# Designing a minibinder for a polyketide cyclase

The target is a polyketide cyclase from Bacteroidales: MPKIESRVGKINASEEKIFTFLSDFNNFRNLIPEDRVKDWESTEDTCSFSVEGLGRFGLRIIEKEPNKLIKITSDDKTPVSFLLWTQIKEVEENDSRLMITVDVNVNPFMAVMIKNPLQTFVDTLIDQAEKLTF

The starting design is a 63-residue minibinder: MVEVSREWLRELREKAGDALYKVLSALRDYARNGGLSPEERRRMRESGLSRESVEESRRRAAE

Backbone model:
Amino acid sequence: MPKIESRVGKINASEEKIFTFLSDFNNFRNLIPEDRVKDWESTEDTCSFSVEGLGRFGLRIIEKEPNKLIKITSDDKTPVSFLLWTQIKEVEENDSRLMITVDVNVNPFMAVMIKNPLQTFVDTLIDQAEKLTF
Amino acid sequence: MVEVSREWLRELREKAGDALYKVLSALRDYARNGGLSPEERRRMRESGLSRESVEESRRRAAE
Repeated sequence: MPKIESRVGKINASEEKIFTFLSDFNNFRNLIPEDRVKDWESTEDTCSFSVEGLGRFGLRIIEKEPNKLIKITSDDKTPVSFLLWTQIKEVEENDSRLMITVDVNVNPFMAVMIKNPLQTFVDTLIDQAEKLTF
Repeated sequence: MVEVSREWLRELREKAGDALYKVLSALRDYARNGGLSPEERRRMRESGLSRESVEESRRRAAE
């Protein structure tokens, strides 16, 4: 599947603050809408959770480049594999750029089906990240 | 600790959550049907193709 890239977000924080927050799944516990996501469990590098009606999903950080990149993959129990990574670049003091890229391992017919909602998802993540105070 | 408003959570749920749910639902169906999309399953029923033949055709198209 071709990679899906978000728009580039502007974050009023240092790359270190952004990276420190995004590189630890425990920091996401209070950001999860609990009506859809149940039984959140996390460590620094892993998380798992249930999505009502769909089953259990798990994520794992497989690469960290300090202050620059965090790469996440699905765990072994998730039925479809994917890669998601964030890229951070501080362009001036406390003025950074953030972009999300996703690559889902599916055939071309399924790729066409999920492309638009997946694009909306990553762009919305950037929208919400721009509203955080790191 | 990053704190968020109730409105931030509502926006995330409504905008990102619905989009993600569509993706995850499609991926779960994909996985349950041995990696076959709904269209591939329909073609198998209509043409009598085996799942193995459809997977071979899909693999070749991905190359």

The site is largely hydrophobic, including target Phe21, Leu31, Leu54, Phe109, Phe121 and Leu132, with polar groups supplied by target Arg36, Asn107, Gln128 and Lys131. The binder lays the first of its three helices across this surface.

Every structure and binding outcome here is a prediction from a modeled interface, not a measurement. Each variant is built on the working design, the best so far, and residues are the binder's unless marked as the target's.

1. Does V2F+E40K+R58V strengthen binding? No, predicted binding gets weaker. Glu40 hydrogen-bonds to target Asn107 and rests against target Phe109, whereas lysine only grazes the asparagine. Val58 loses arginine's contact with that same asparagine, and Phe2 keeps target Phe21 but lets go of target Leu132. The binder shifts position, and the start remains the working design.

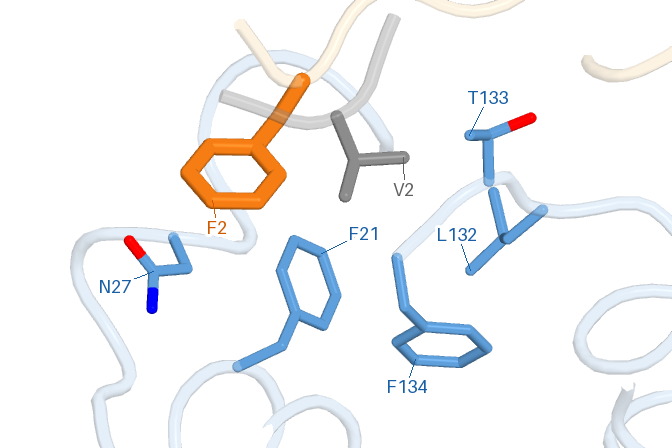
V2F beside target Phe21 and Leu132, with the old side chain gray, the new one orange and target residues blue. Throughout, dashed lines are the polar contacts of just the one model drawn; some don't hold up in repeat predictions, and the text doesn't count them.

2. Does W8H+L20W+L24M+R58N give better affinity than the working design? No, predicted affinity is far poorer. Trp8 lies against target Leu31, Lys131 and Leu132 and hydrogen-bonds with target Gln128, a span histidine probably cannot cover. Tryptophan at 20 may also crowd target Phe121. The variant has no reliable placement, so both ideas are inferences.

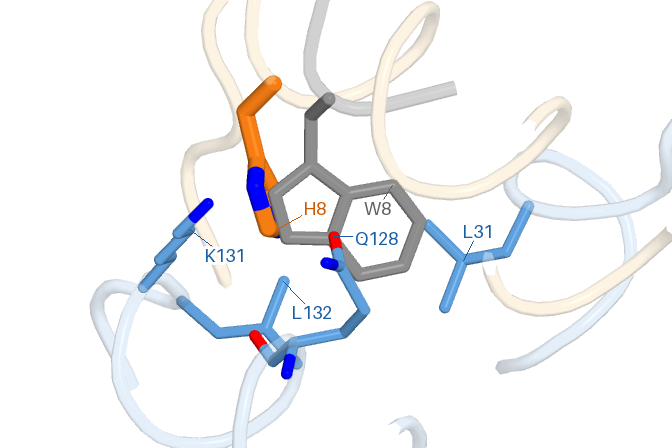
W8H with target Leu31, Gln128, Lys131 and Leu132.

3. Does W8D+E11F+Y30I+A31L leave binding unchanged? No, predicted binding drops sharply. Where the binder sits becomes uncertain. Along with the Trp8 ring, it gives up Glu11's salt bridge to target Lys131 and the Tyr30 side chain, which meets target Val106 and Met110 and hydrogen-bonds to the backbone of target Asn107.

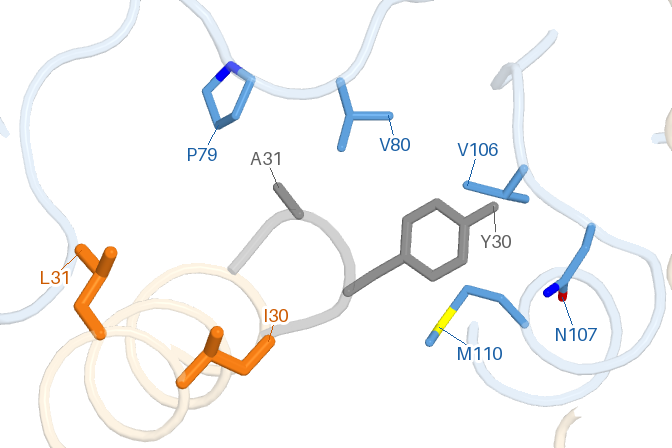
Y30I+A31L laid onto the earlier design's pose, near target Pro79, Val106, Asn107 and Met110.

4. Would A16G+A19M+R28G make binding worse or better? Neither, by prediction. Gly16 loosens alanine's contact with target Phe121 and Thr124, Met19 loses that phenylalanine, and Gly28 leaves target Leu54. New contacts may compensate: Leu9 reaches target Pro33, and the Lys15 backbone hydrogen-bonds to target Thr124. The mutations are not kept.

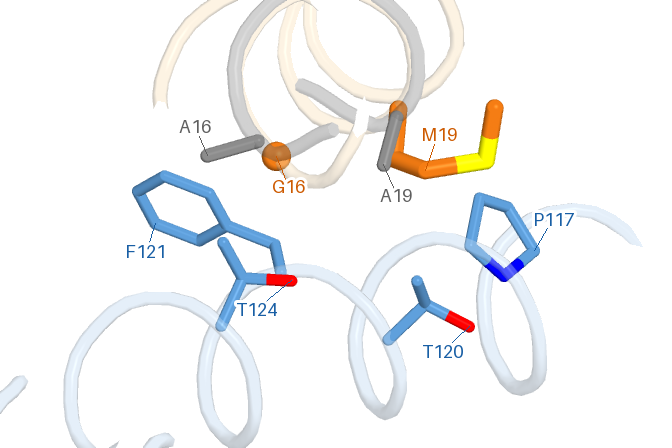
A16G+A19M with target Pro117, Thr120, Phe121 and Thr124.

5. Weaker or stronger: the binder with R13P+L20E+L24Y? Much weaker in the model. No dependable pose emerges, but chemistry suggests reasons. Proline tends to break a helix, glutamate puts a charge where Leu20 meets target Phe121, and tyrosine may be too large for Leu24's place against target Phe57.

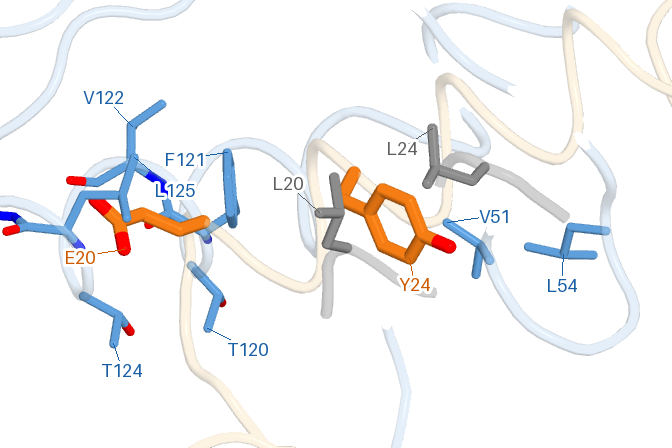
L20E+L24Y laid onto the earlier design's pose, near target Val51, Leu54 and Phe121.

6. Is binding preserved with W8L+Y21I+S25F? No, it is predicted to fall steeply. Leucine is hydrophobic but lacks Trp8's broad ring and hydrogen-bonding nitrogen. Isoleucine removes the Tyr21 ring from target Val51 and Leu54, while Phe25 adds bulk nearby. Without a trustworthy pose, the damage is hard to locate.

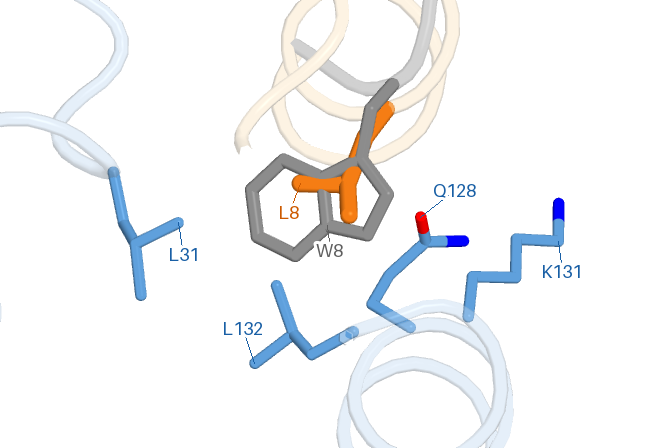
W8L with target Leu31, Gln128, Lys131 and Leu132.

7. Does R28Y+R43L+R58H strengthen binding? Yes, predicted binding is stronger, and this becomes the working design. His58 keeps arginine's contact with target Asn107 and adds target Phe109, plausibly a good partner for its ring. Tyr28 stays on target Leu54, and Leu43, like the arginine before it, only brushes target Phe109. Elsewhere, Tyr21 gains target Arg36 and Ser37 gains target Met110. No single mutation can claim the credit.

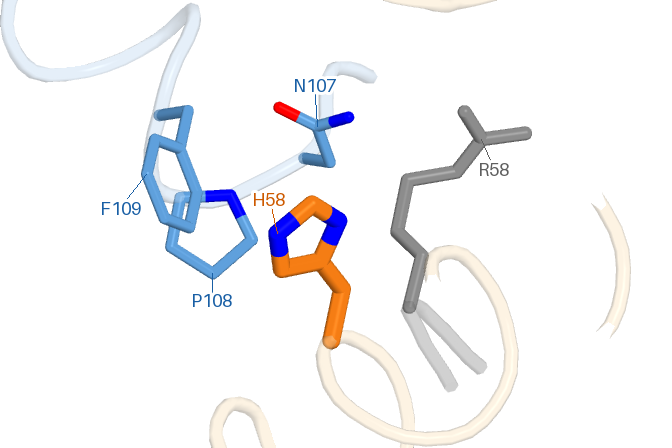
R58H with target Asn107, Pro108 and Phe109.

8. Does L12Y+R13I+A19F+S37W improve affinity? No, computed affinity is far poorer. Large rings replace Leu12 at target Gln128, Ala19 at target Pro117, Thr120 and Phe121, and Ser37 at target Met110. Isoleucine also removes Arg13's salt bridge to target Asp35. Crowding is plausible, though the model cannot place this variant with confidence.

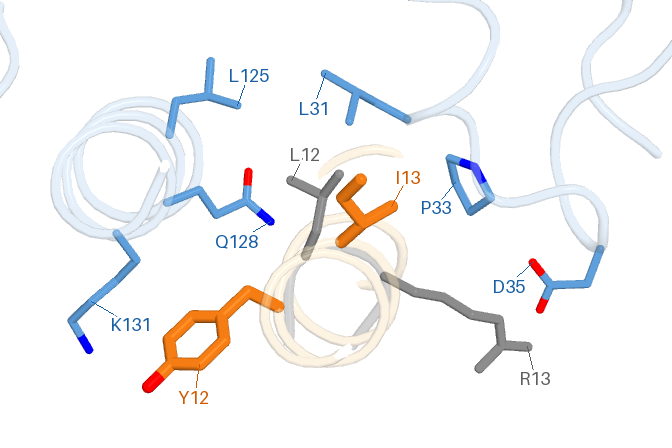
L12Y+R13I with target Pro33, Asp35 and Gln128.

9. Does V2P+S25A+L36Y leave binding unchanged? Yes, predicted binding is about the same. Pro2 keeps target Phe21 and Leu132 and adds target Phe134, while Ala25 settles against target Leu54. Position 36 makes no lasting contact either way. Perhaps offsetting the gains, Arg13 loses packing with target Asp35, as does Glu39 with target Phe109. The working design stands.

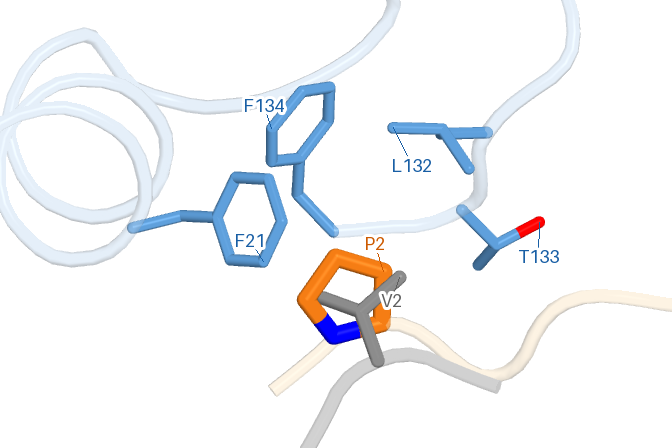
V2P with target Phe21, Leu132 and Phe134.

10. Would L20M+Y21R+E40P+A62L make binding worse or better? Worse, by prediction. Tyr21's packing against target Arg36, Val51 and Leu54 gives way to a positive charge near that target arginine, probably a repulsive pairing. Pro40 loses the hydrogen bond to target Asn107 and meets target Pro79 instead, and Leu62 leaves target Pro108. Met20 stays on target Phe121, but the binder as a whole moves.

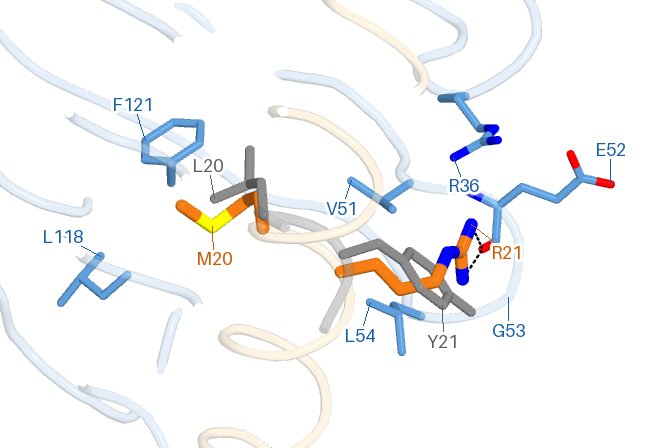
L20M+Y21R with target Arg36, Val51, Leu54 and Phe121.

11. Weaker or stronger: the binder with E11L+L12F+R13F? Far weaker in the model. Both rings find partners, Phe12 at target Leu125 and Gln128, and Phe13 at target Pro33, Asp35 and Arg36. However, the salt bridges from Glu11 to target Lys131 and from Arg13 to target Asp35 disappear. Greasy side chains seem a poor match for these charged patches.

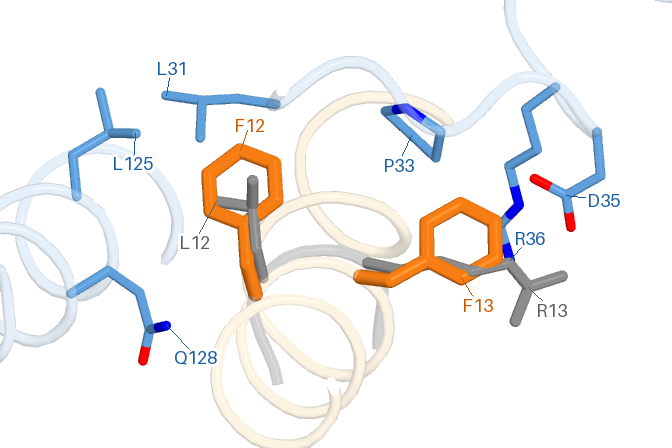
L12F+R13F with target Pro33, Asp35, Arg36, Leu125 and Gln128.

12. Is binding preserved with V2P+E3R+S53E? Preserved and improved, the model predicts, so all three carry forward. Pro2 again adds target Phe134. Where Glu3 has no stable contact, Arg3 forms a backbone-to-backbone hydrogen bond with target Thr133, and Met1 now reaches target Phe21 and Asn27. Arg13 trades packing against target Asp35 for a hydrogen bond to the backbone of target Ile32, while position 53 stays off the interface. A better-seated N-terminus may explain the gain, although V2P brings none with its partners in variant 9.

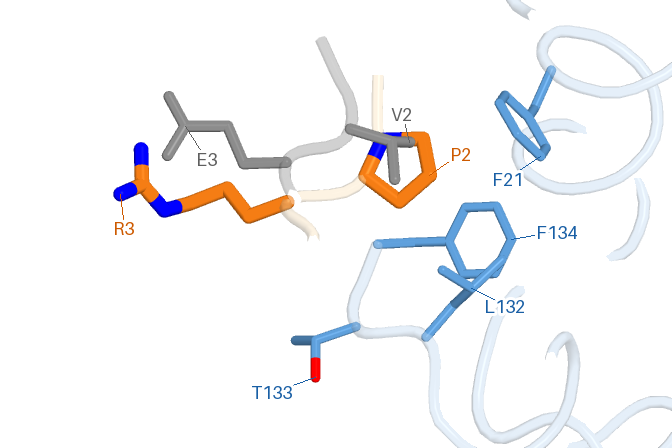
V2P+E3R with target Phe21, Leu132, Thr133 and Phe134.

13. Does S25A+S47E+V54I+S57L strengthen binding? Yes, predicted binding improves, making this the working design. Ala25 sits against target Leu54, which serine only skims, and Leu57 reaches target Phe109, where serine has no hold. His58 adds target Pro108, while Glu47 and Ile54 make no consistent contact. Added hydrophobic packing is the likely benefit, but S25A also appears in the neutral variant 9 and may not be enough alone.

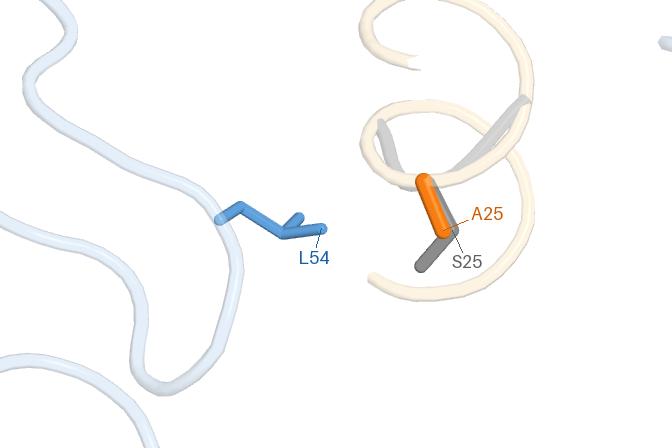
S25A with target Leu54.

14. Does P2A+A26G+L27R+E40D give better affinity than the working design? No, expected affinity is far poorer. The pose is unresolved, leaving only the old contacts as clues. Leu27 nestles against target Val80 and Val104, an unwelcoming spot for arginine's charge. Glycine may loosen the helix, alanine offers less surface than Pro2, and aspartate may fall short of target Asn107.

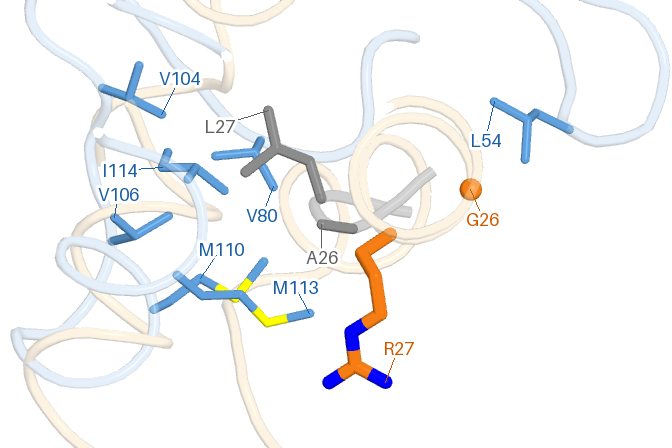
A26G+L27R laid onto the earlier design's pose, near target Val80, Val104 and Met110.

15. Does P2V+D18S+H58R leave binding unchanged? No, predicted binding goes down a long way. The two reversions undo earlier contacts: Val2 misses target Phe134, and Arg58 misses target Phe109. Serine also drops Asp18's salt bridge to target Arg36. Arg13 swaps its bond to target Ile32 for its old salt bridge with target Asp35, apparently too little to compensate.

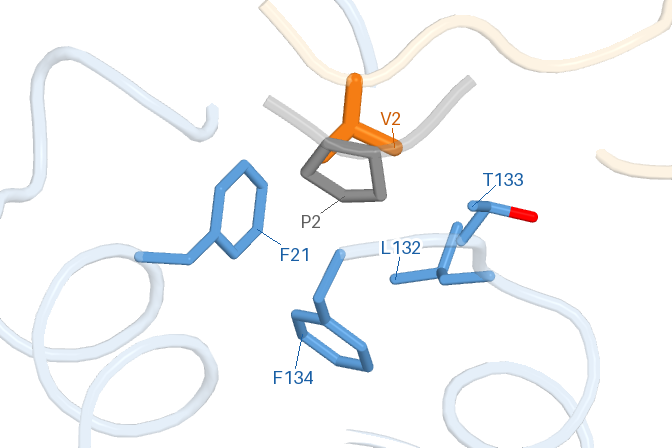
P2V with target Phe21, Leu132 and Phe134.

16. Would R13F+Y28R+L36G+H58Y make binding worse or better? Much worse, by prediction. Phe13 keeps target Pro33 but loses the hydrogen bond to target Ile32. Arg28 retains tyrosine's hydrogen bond to the backbone of target Leu54, yet its packing moves from that leucine to target Pro79. Gly36 loses a faint touch on target Asn107. Tyr58 keeps histidine's partners, but Leu57 and Ala61 come away from target Phe109 and Pro108, suggesting a less snug third helix.

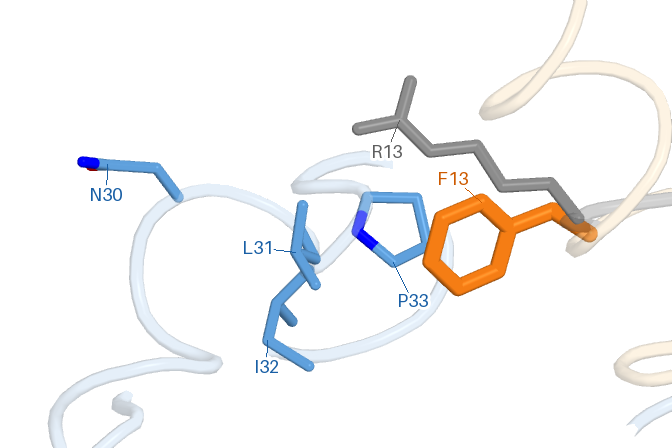
R13F with target Ile32 and Pro33.

17. Weaker or stronger: the binder with P2R+L12K+L20F+K22M? Far weaker, as modeled. Lys12 leaves target Gln128 and forms a salt bridge with target Asp127, Phe20 adds target Phe49, and Met22 stays on target Pro117. Against this, Arg2 abandons proline's hydrophobic patch, and Trp8 loses target Leu31 and its hydrogen bonds to target Gln128. Disturbing these established contacts seems to outweigh the new ones.

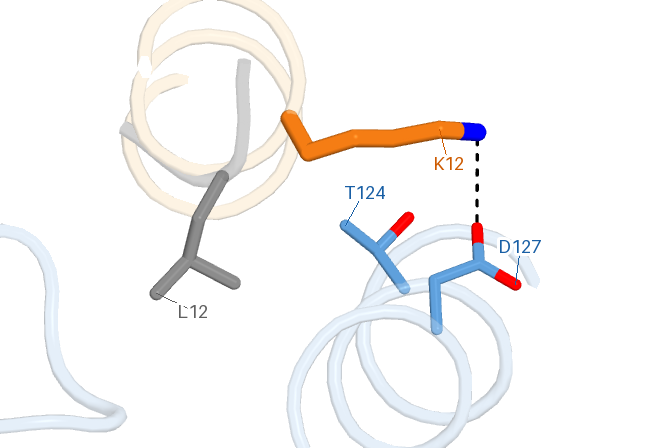
L12K with target Thr124 and Asp127, the old binder laid onto the new pose.

18. Is binding preserved with L12N+L20W+Y30V+E40L? No, predicted binding is greatly reduced. No convincing pose is found. Valine and leucine cannot supply the side-chain hydrogen bonds that Tyr30 and Glu40 make to target Asn107. Asparagine replaces Leu12's nonpolar surface at target Gln128, and Trp20 may again be too bulky.

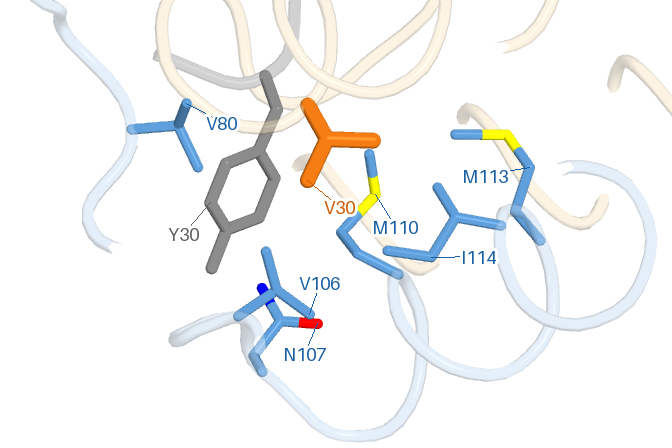
Y30V with target Val106, Asn107 and Met110.

The best design overall is variant 13, predicted to bind far better than the start. It carries V2P+E3R+S25A+R28Y+R43L+S47E+S53E+V54I+S57L+R58H.

Its sequence is: MPRVSREWLRELREKAGDALYKVLAALYDYARNGGLSPEERRLMREEGLSREEIEELHRRAAE

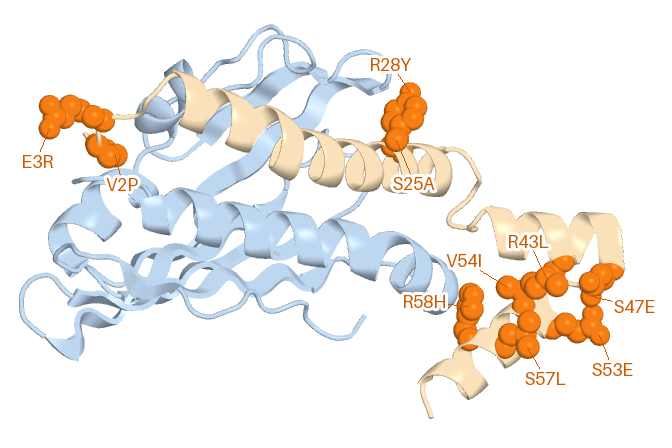
The final complex, with the target pale blue, the binder pale orange and side chains that differ from the start as orange spheres.

What does this target want? Because the mutations come in groups, each preference is an inference. Along the first helix, the predictions favor aromatic Trp8, Tyr21 and Tyr30, with leucines at 12, 20, 24 and 27. They also favor polar partners: Glu11 for target Lys131, Asp18 for target Arg36, Arg13 for the loop around target Ile32, and Glu40 for target Asn107.

Around that core, the predictions favor Pro2 against target Phe21, Leu132 and Phe134, with the Arg3 backbone paired alongside. Small Ala25 and aromatic Tyr28 cover target Leu54, while Leu57 and His58 gather around target Phe109.

They disfavor shrinking Trp8 or Tyr30, putting large rings at 12 or 20, placing charges at 2, 20, 21 or 27, and trading the polar partners for hydrophobic bulk.